Side-chain replacements in a nanobody designed against a PqqD family protein

The target, a PqqD family protein: MQHGRLLRNFAQKNQRFIVSEKKTYSRNPAVTETDIDDELFLVEPESEEVFYMDTVSAGLWRLLEEPASFQDIISVYSAAFPDSDSKQIENDLRKALDDLLERGLALE

The starting nanobody, numbered sequentially along its chain: QVQLVESGGALVQPGGSLRLSCAASGFTGIPLYVRWYRQAPGKEREWVAGMRMSGSSTSYEDSVKGRFTISRDDARNTVYLQMNSLKPEDTAVYYCNVLSIEEYWGQGTQVTVSS

Backbone model:
């Protein structure tokens, strides 16, 4: 017999938008940002480490102000850079997103 | 160049209605979210409503839920905020915001709800 639990996303009270059935990502709300000379830096709250955001990571961070799936992120970047290799875009975004997740800057 | 132009702000009596428009130009593709914010005198700007542009899901701040409705007209690249049952506390400058790789703001349109 299957699990008796309901597969609904009712527990997501803090999110403005529900993106059901797809893995979505968002910012860690405790992370702070600092702009210095138009460069974006993020401060991770527990370690107080400061991380520089390159152009791709900065765009990704802005997109994550609201919940986004990886498909959403790829679609937005591909439309913004139509002359770029779409496989390279996907690879760069996967690496950037995984880095944010590993550092605790973004949340699943 | 991406440009956002809000319109429709006015002076209305309590209980009245307004429809705000946010016309966008210069976009390549579809942005991730279109949002409405407002800022009352002496207060911080606050989120009011938003629409995820892929799939058209919408969300509203609790104080406007049931009174405000966000909608879109893709042919005109325009997002609307229908505001019903307006209250004096809805008085603010309303801003359209587009969230994409970059974030864009309109110039704002004044809504005043007063007798």
């Amino acid at each position: 017999m299957q699990h008796g639990r309901l597969l609904r996303n009712f527990a997501q009270k803090n999110q403005r938008f529900i993106v059901s059935e797809k893995k979505t990502y968002s910012r860690n709300p405790a992370v702070t940002e600092t702009d210095i000379d138009d460069e974006l830096f993020l401060v991770e709250p527990e370690s107080e480490e400061v991380f520089y955001m390159d152009t791709v990571s900065a765009g990704l961070w802005r997109l994550l102000e609201e919940p986004a799936s990886f498909q959403d992120i790829i679609s937005v970047y591909s439309a913004a850079f139509p002359d770029s290799d779409s496989k390279q875009i996907e690879n760069d975004l996967r690496k950037a997103l995984d880095d944010l997740l590993e550092r605790g800057l973004a949340l699943e | 160049q991406v440009q956002l132009v809000e319109s429709g702000g006015a002076l209305v009596q309590p209980g009245g209605s307004l429809r705000l428009s946010c016309a966008a130009s210069g976009f390549t593709g579809i942005p991730l979210y279109v949002r409405w914010y407002r800022q009352a005198p002496g207060k911080e700007r606050e989120w009011v409503a938003g629409m995820r542009m892929s799939g058209s899901s919408t969300s509203y701040e609790d104080s406007v839920k049931g009174r405000f409705t966000i909608s879109r007209d893709d042919a005109r690249n325009t997002v609307y905020l229908q505001m019903n049952s307006l209250k004096p506390e809805d008085t603010a400058v309303y801003y359209c915001n587009v969230l994409s790789i970059e974030e864009y703001w309109g110039q704002g349109t004044q809504v005043t709800v007063s007798s």

All structures and binding changes described here are computed predictions, and none has been checked by measurement.

1. The starting design is the first reference. Ile30→Pro/Glu102→Ser replaces a CDR1 residue that grazes target Val76 and a CDR3 residue that grazes target Arg62. If you make both replacements, predicted binding goes down, so neither is kept. Binder Thr28 and Arg52 gain hydrogen bonds to the target backbone, but binder Ile101 stops packing against target Val76. The effects of the two replacements cannot be separated here.

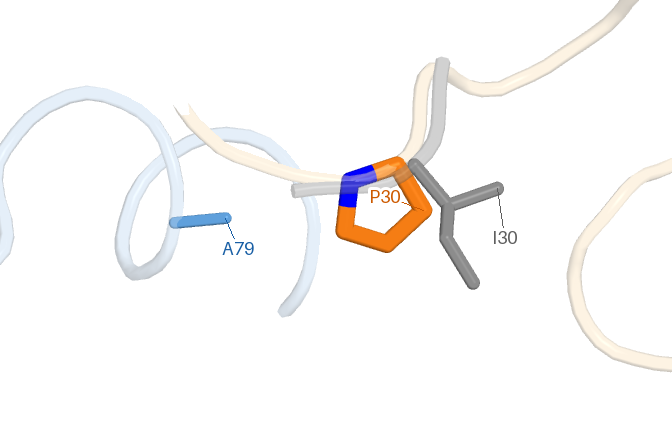
Ile30→Pro beside target Ala79, with the old side chain in gray, the new one in orange and the target in blue. The close-ups each come from a single predicted structure, whose polar contacts are dashed; the text counts only contacts that most of the models share.

2. Tyr33→Pro removes a CDR1 ring that rests against target Phe17, Glu66 and Pro67 and hydrogen-bonds to the Pro67 backbone. Note that predicted binding falls steeply. The mutant cannot be placed reliably on the target. Proline lacks tyrosine's reach and hydroxyl, and it may also distort the loop.

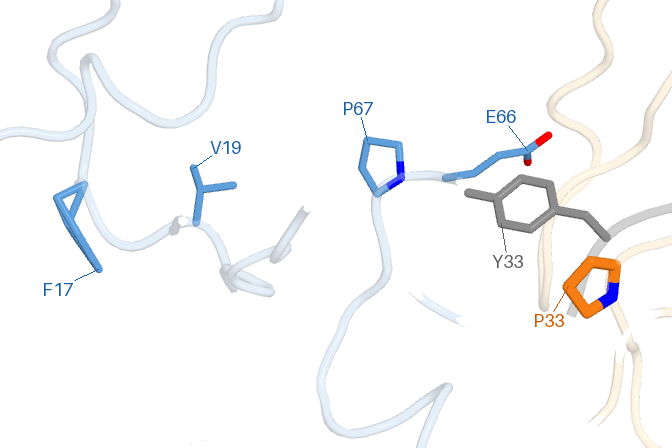
Tyr33→Pro with target Phe17, Val19, Glu66 and Pro67.

3. Ile101→Leu/Glu103→Arg alters CDR3. Ile101 lies against target Val76, Tyr77 and Phe81, with its backbone hydrogen-bonded to target Arg62, while Glu103 sits near the like-charged target Glu65. For this mutant, binding is expected to deteriorate sharply. No dependable complex emerges. Arginine should suit an acidic neighbor, so leucine's different branching is a plausible cause, though the pairing leaves this open.

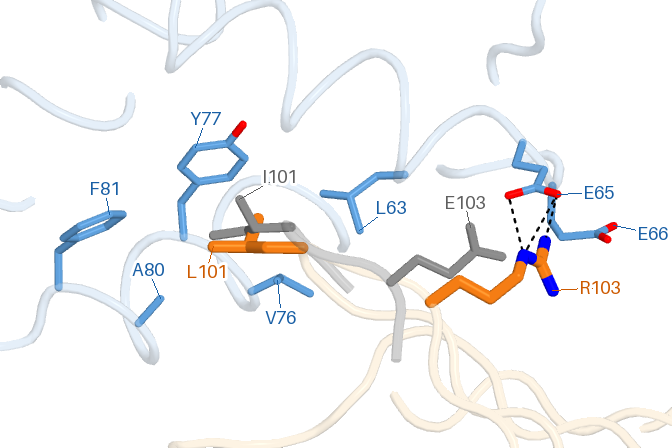
Ile101→Leu/Glu103→Arg with target Glu65, Val76, Tyr77 and Phe81.

4. Arg52→Tyr/Ile101→Tyr changes the same isoleucine along with a CDR2 arginine that touches target Val19 and forms a salt bridge with target Asp72. Applied to the reference, the pair is predicted to be highly detrimental. The binding geometry becomes uncertain, perhaps through the lost charge pair, crowding at the hydrophobic patch, or both.

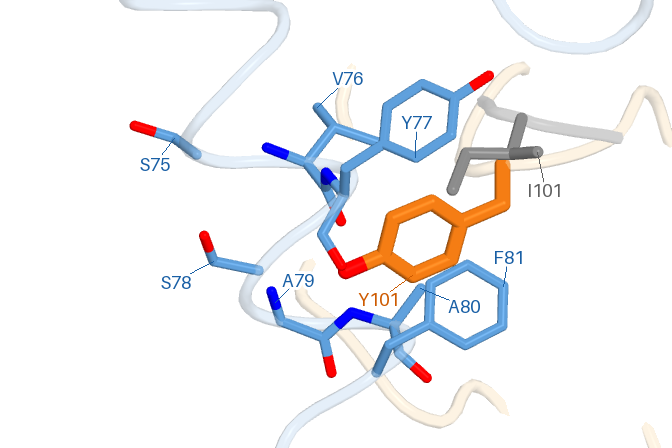
Ile101→Tyr laid onto the reference pose, near target Val76, Tyr77, Ala80 and Phe81.

5. Gly29→Tyr/Tyr33→Gln replaces a CDR1 glycine that brushes target Ala79 and the ring lying against target Phe17, Glu66 and Pro67. If you make these replacements, modelled binding drops a long way. The mutant finds no well-defined position. Losing either glycine's backbone freedom or the ring's contacts could be responsible.

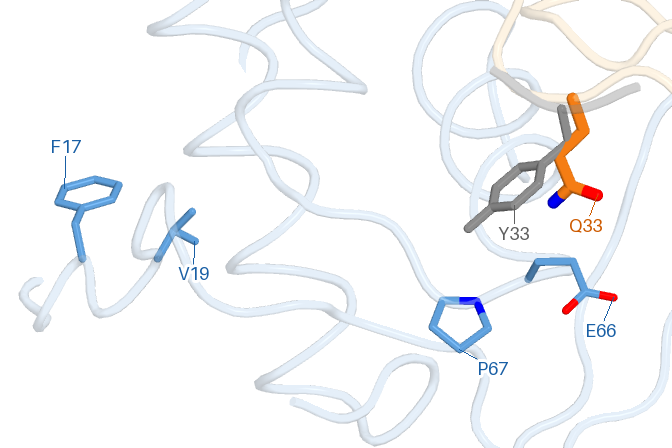
Tyr33→Gln with target Phe17, Val19, Glu66 and Pro67.

6. Tyr33→His puts a smaller ring where tyrosine meets target Phe17, Glu66 and Pro67. Note the large fall in computed binding. Histidine retains only the Glu66 contact, and binder Arg35, Leu99 and Ile101 each lose some packing. The shorter side chain probably cannot span the surface that tyrosine covers in this pose. The starting design remains the reference.

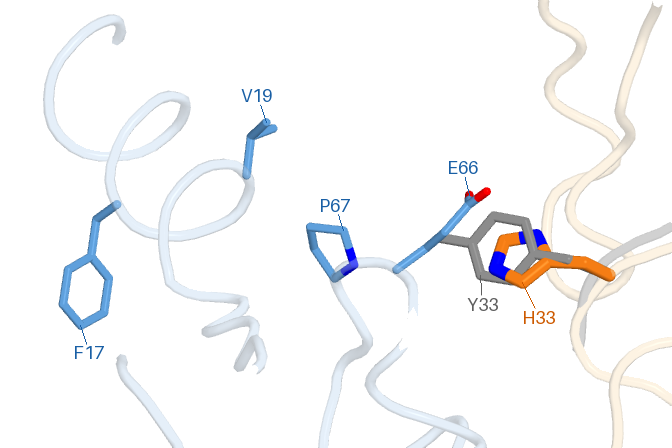
Tyr33→His with target Phe17, Val19, Glu66 and Pro67.

7. Tyr33→Ser/Gly50→Asp replaces that same ring and a CDR2 glycine in faint contact with target Phe17. For this mutant, predicted binding improves, and it becomes the reference. The nanobody shifts: Ser33 hydrogen-bonds to target Glu66, and binder Arg52 gains a salt bridge to the same glutamate. Binder Ile30 and Leu32 settle against target Ala79 and Ala68, respectively. These gains apparently outweigh placing Asp50 near the negative charge of Glu66, although this mutant alone cannot assign the credit.

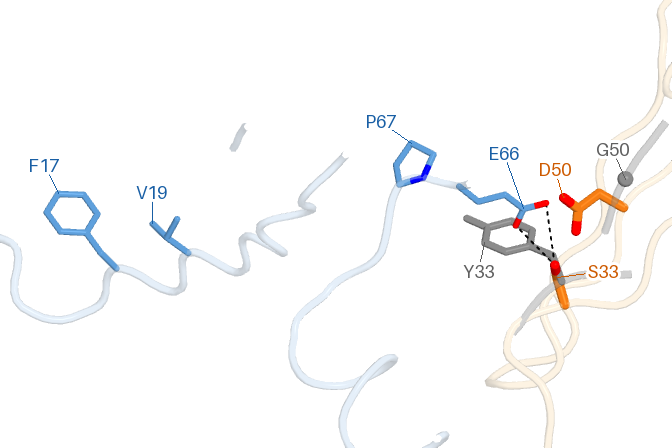
Tyr33→Ser/Gly50→Asp with target Phe17, Val19, Glu66 and Pro67.

8. Arg35→Ile removes a CDR1 side chain that forms salt bridges with target Glu65 and Glu66. Applied to the new reference, it is predicted to be detrimental. Isoleucine only skims Glu66, and the likely cost is that a short, uncharged side chain cannot pair with either carboxylate.

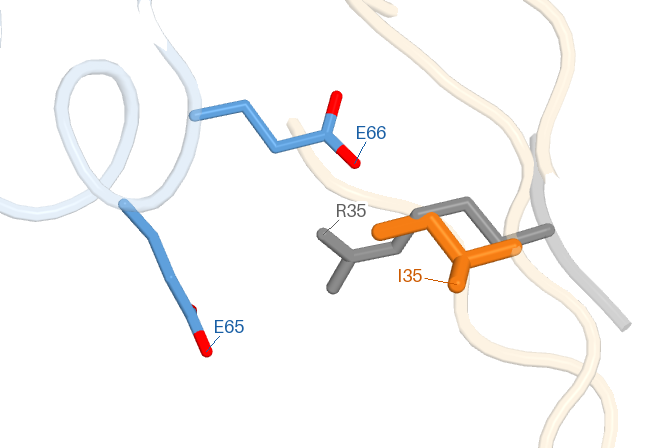
Arg35→Ile with target Glu65 and Glu66.

9. Ser33→Tyr restores the original ring in place of the serine bonded to target Glu66, leaving binder Asp50 in place. If you make this reversal, predicted binding goes down sharply. Tyrosine regains its hydrogen bond to the target Pro67 backbone, but binder Arg52 loses its links to both Pro67 and Glu66. Serine therefore matters alongside Asp50, perhaps because it leaves room for the arginine to approach.

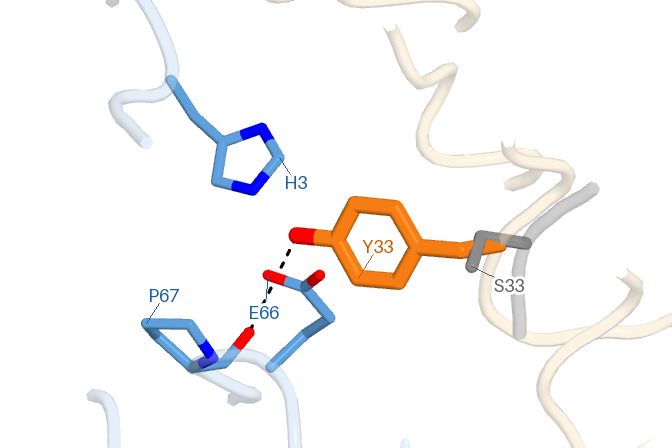
Ser33→Tyr with target His3, Glu66 and Pro67.

10. Leu99→Glu puts an acid in place of a CDR3 leucine that leans on target Glu66. Note that binding is predicted to be far weaker. No reliable arrangement is found, plausibly because the new carboxylate repels target Glu65 and Glu66 while giving up nonpolar contact.

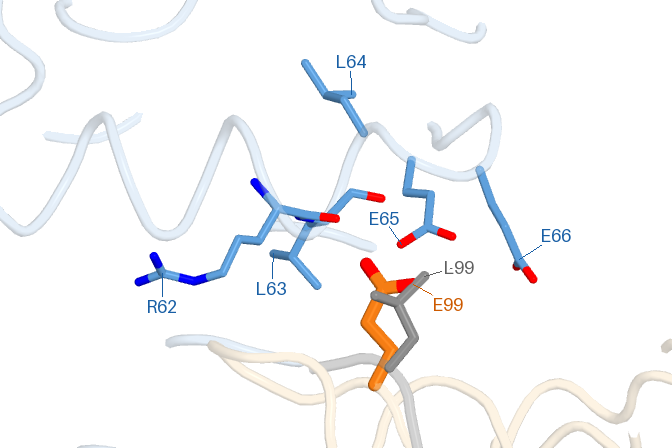
Leu99→Glu laid onto the reference pose, near target Arg62, Glu65 and Glu66.

11. Arg35→Tyr/Glu103→Ala removes both the arginine bridging target Glu65 and Glu66 and the binder acid near Glu65. For this mutant, computed binding deteriorates greatly. Its placement is unresolved. The missing salt bridges are the likelier cause, given mutant 8, but alanine's contribution is unknown.

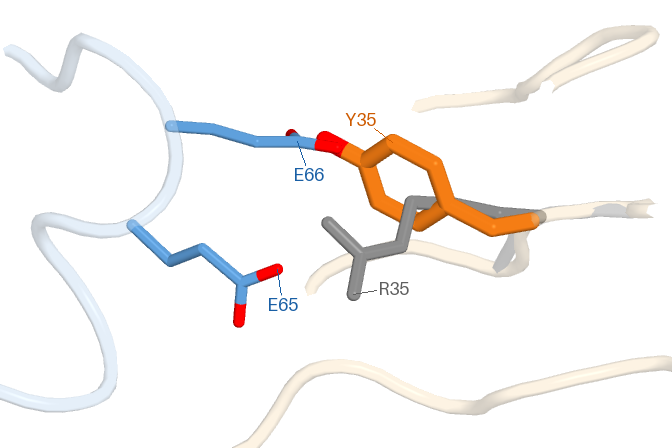
Arg35→Tyr laid onto the reference pose, near target Glu65 and Glu66.

12. Ile101→Phe enlarges the side chain resting against target Tyr77 and Phe81. Applied to the reference, it is predicted to be strongly detrimental. The ring keeps those partners and adds target Gly59 and Ala80, while binder Ile30 loses its packing against target Ala79 and binder Glu102 loses a salt bridge with target Arg62. The extra bulk may displace neighbors, but the contacts do not readily explain so large a loss.

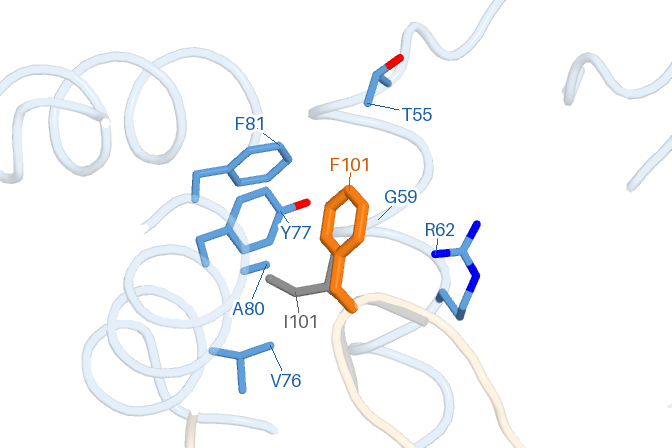
Ile101→Phe, with the earlier binder laid onto the new pose, near target Gly59, Arg62, Tyr77, Ala80 and Phe81.

13. Ile30→Pro, now alone, replaces the residue lying against target Ala79. If you make this replacement, predicted binding goes up, and the mutant becomes the reference. Proline itself makes little contact, but binder Thr28 gains hydrogen bonds to the backbone of target Ala79 and Ala80. Proline may hold CDR1 in a shape that presents the threonine. The contrast with mutant 1 could reflect either Glu102→Ser or the different residues at binder positions 33 and 50.

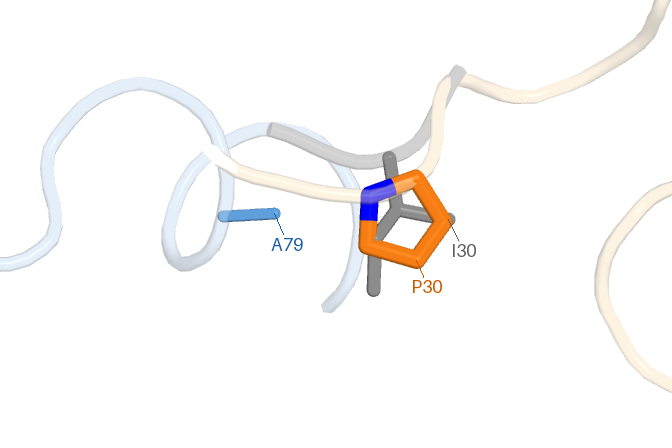
Ile30→Pro beside target Ala79.

14. Asp50→Lys/Arg52→Tyr replaces the acid near target Glu66 and the arginine that bridges target Glu66 and Asp72 and bonds to the Pro67 backbone. Note that predicted binding stays about the same, so the reference stands. Lys50 takes over the Glu66 salt bridge and Tyr52 keeps the backbone bond, while the Asp72 bridge and binder Ser33's hydrogen bond disappear. The positive charge can apparently come from either CDR2 position.

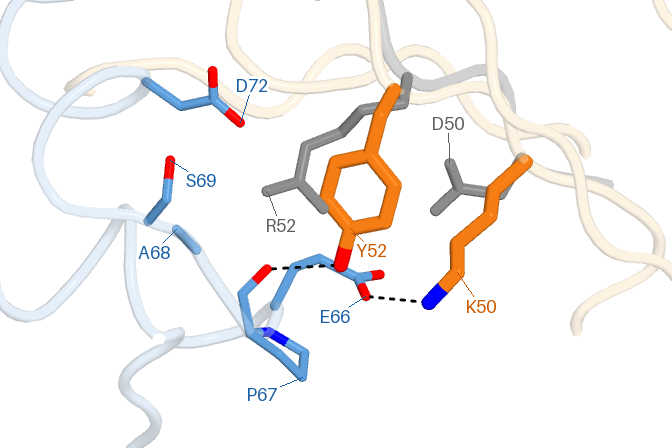
Asp50→Lys/Arg52→Tyr with target Glu66, Pro67, Ala68 and Asp72.

15. Leu99→Arg brings a positive charge to where leucine lies across target Glu65 and Glu66. For this mutant, binding is expected to deteriorate severely. Arginine only brushes target Arg62, Leu63 and Glu65, and binder Arg52 loses its Glu66 salt bridge. Together with mutant 10, this suggests that the position needs nonpolar fit more than either charge.

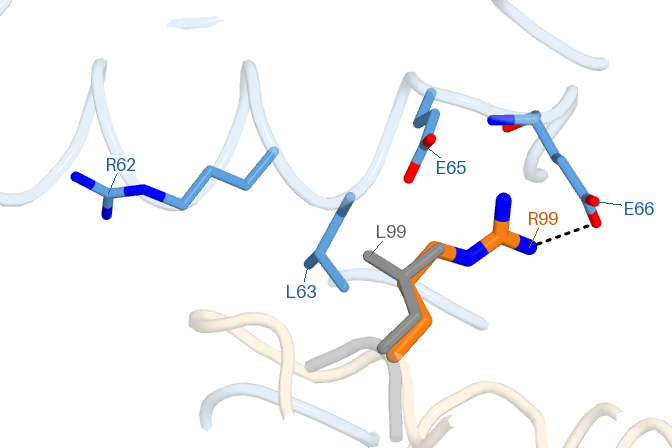
Leu99→Arg with target Arg62, Leu63, Glu65 and Glu66.

16. Gly29→Arg/Glu102→Thr changes two residues in light contact with target Ala79 and Arg62, respectively. Applied together, they are predicted to be very detrimental. No trustworthy complex results, and such slight contacts do not explain why. CDR1 may need glycine's flexibility, or the acid may help by lying near Arg62.

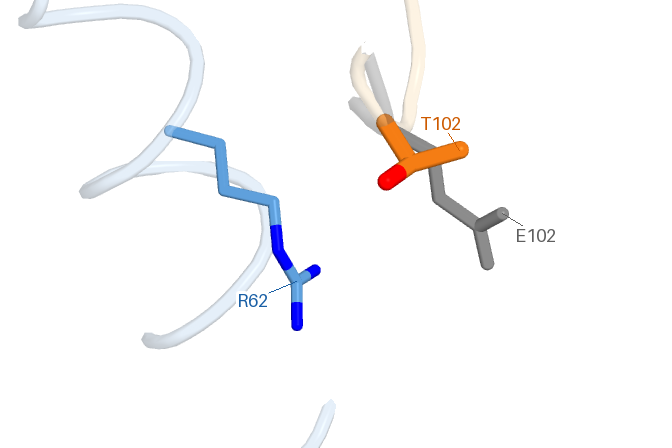
Glu102→Thr laid onto the reference pose, near target Arg62.

17. Glu103→Val replaces the CDR3 acid next to target Glu65. If you make this replacement, modelled binding goes up, giving a new reference. Valine rests against target Arg62, so it probably both relieves charge repulsion and adds packing. The earlier replacements at this position came with changes to binder Ile101 or Arg35, which may have masked any benefit.

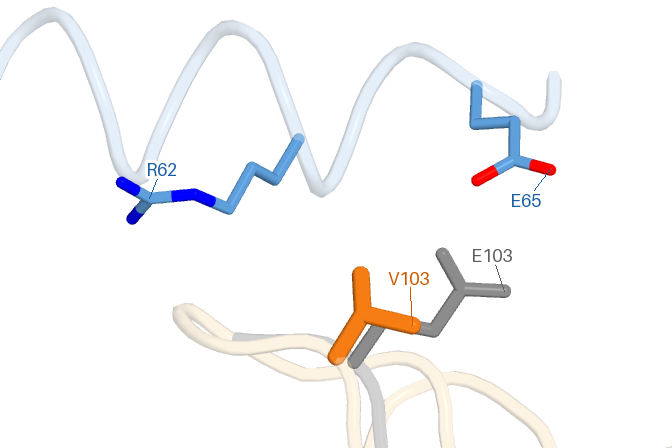
Glu103→Val with target Arg62 and Glu65.

18. Arg35→Phe puts an aromatic ring in place of the arginine paired with target Glu65 and Glu66. Note the steep decline in predicted binding. The mutant has no convincing position on the target and is not kept. Like isoleucine and tyrosine, phenylalanine presumably cannot make up for the positive charge.

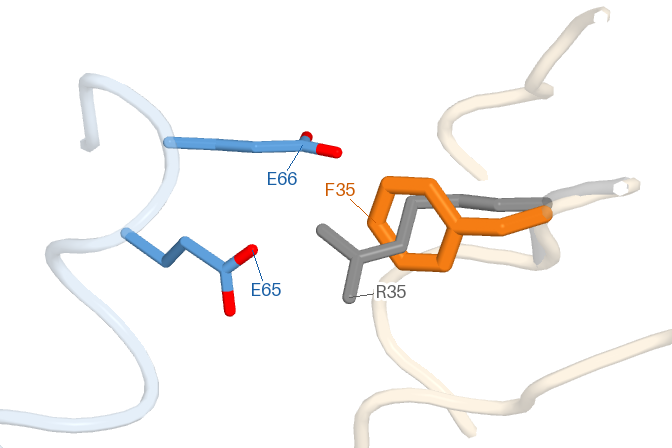
Arg35→Phe laid onto the reference pose, near target Glu65 and Glu66.

The best design is mutant 17, which carries Ile30→Pro/Tyr33→Ser/Gly50→Asp/Glu103→Val. Its interface is modelled with confidence, and it is predicted to bind far better than the starting nanobody.

Its sequence: QVQLVESGGALVQPGGSLRLSCAASGFTGPPLSVRWYRQAPGKEREWVADMRMSGSSTSYEDSVKGRFTISRDDARNTVYLQMNSLKPEDTAVYYCNVLSIEVYWGQGTQVTVSS

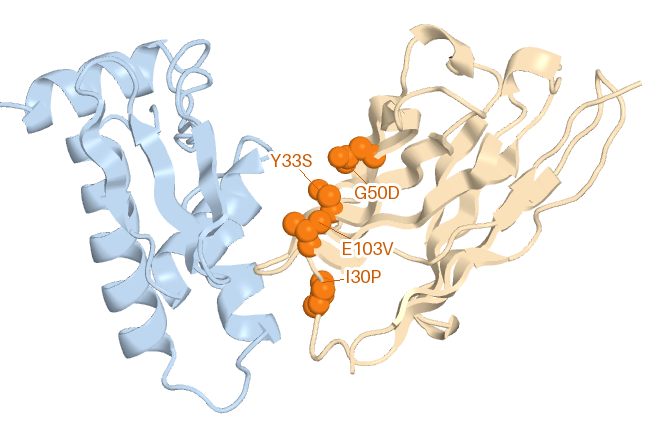
The whole final complex, with the target in pale blue, the binder in pale orange and the side chains that differ from the start as orange spheres.

The predictions favor a binder that meets target Glu65, Glu66 and Asp72 with well-placed positive charges: arginine at binder position 35, and a CDR2 cation supplied by Arg52 or, about equally well, by Lys50 paired with Tyr52. Alongside Asp50, they prefer a small hydrogen-bonding serine at binder position 33.

They also favor moderately sized aliphatic side chains: binder Leu32 against target Leu63, Asp72 and Val76; Leu99 across target Glu65 and Glu66; Ile101 against target Tyr77, Ala80 and Phe81; and Val103 against target Arg62. At the edge, binder Pro30 appears to help Thr28 hydrogen-bond to the target backbone.

On the binder, the predictions argue against removing the charge at 35, adding either charge at 99, placing an aromatic ring at 101, combining Tyr33 with Asp50, or leaving an acid at 103. Gly29 and Glu102 are changed only in pairs, so the case for preserving them is less certain.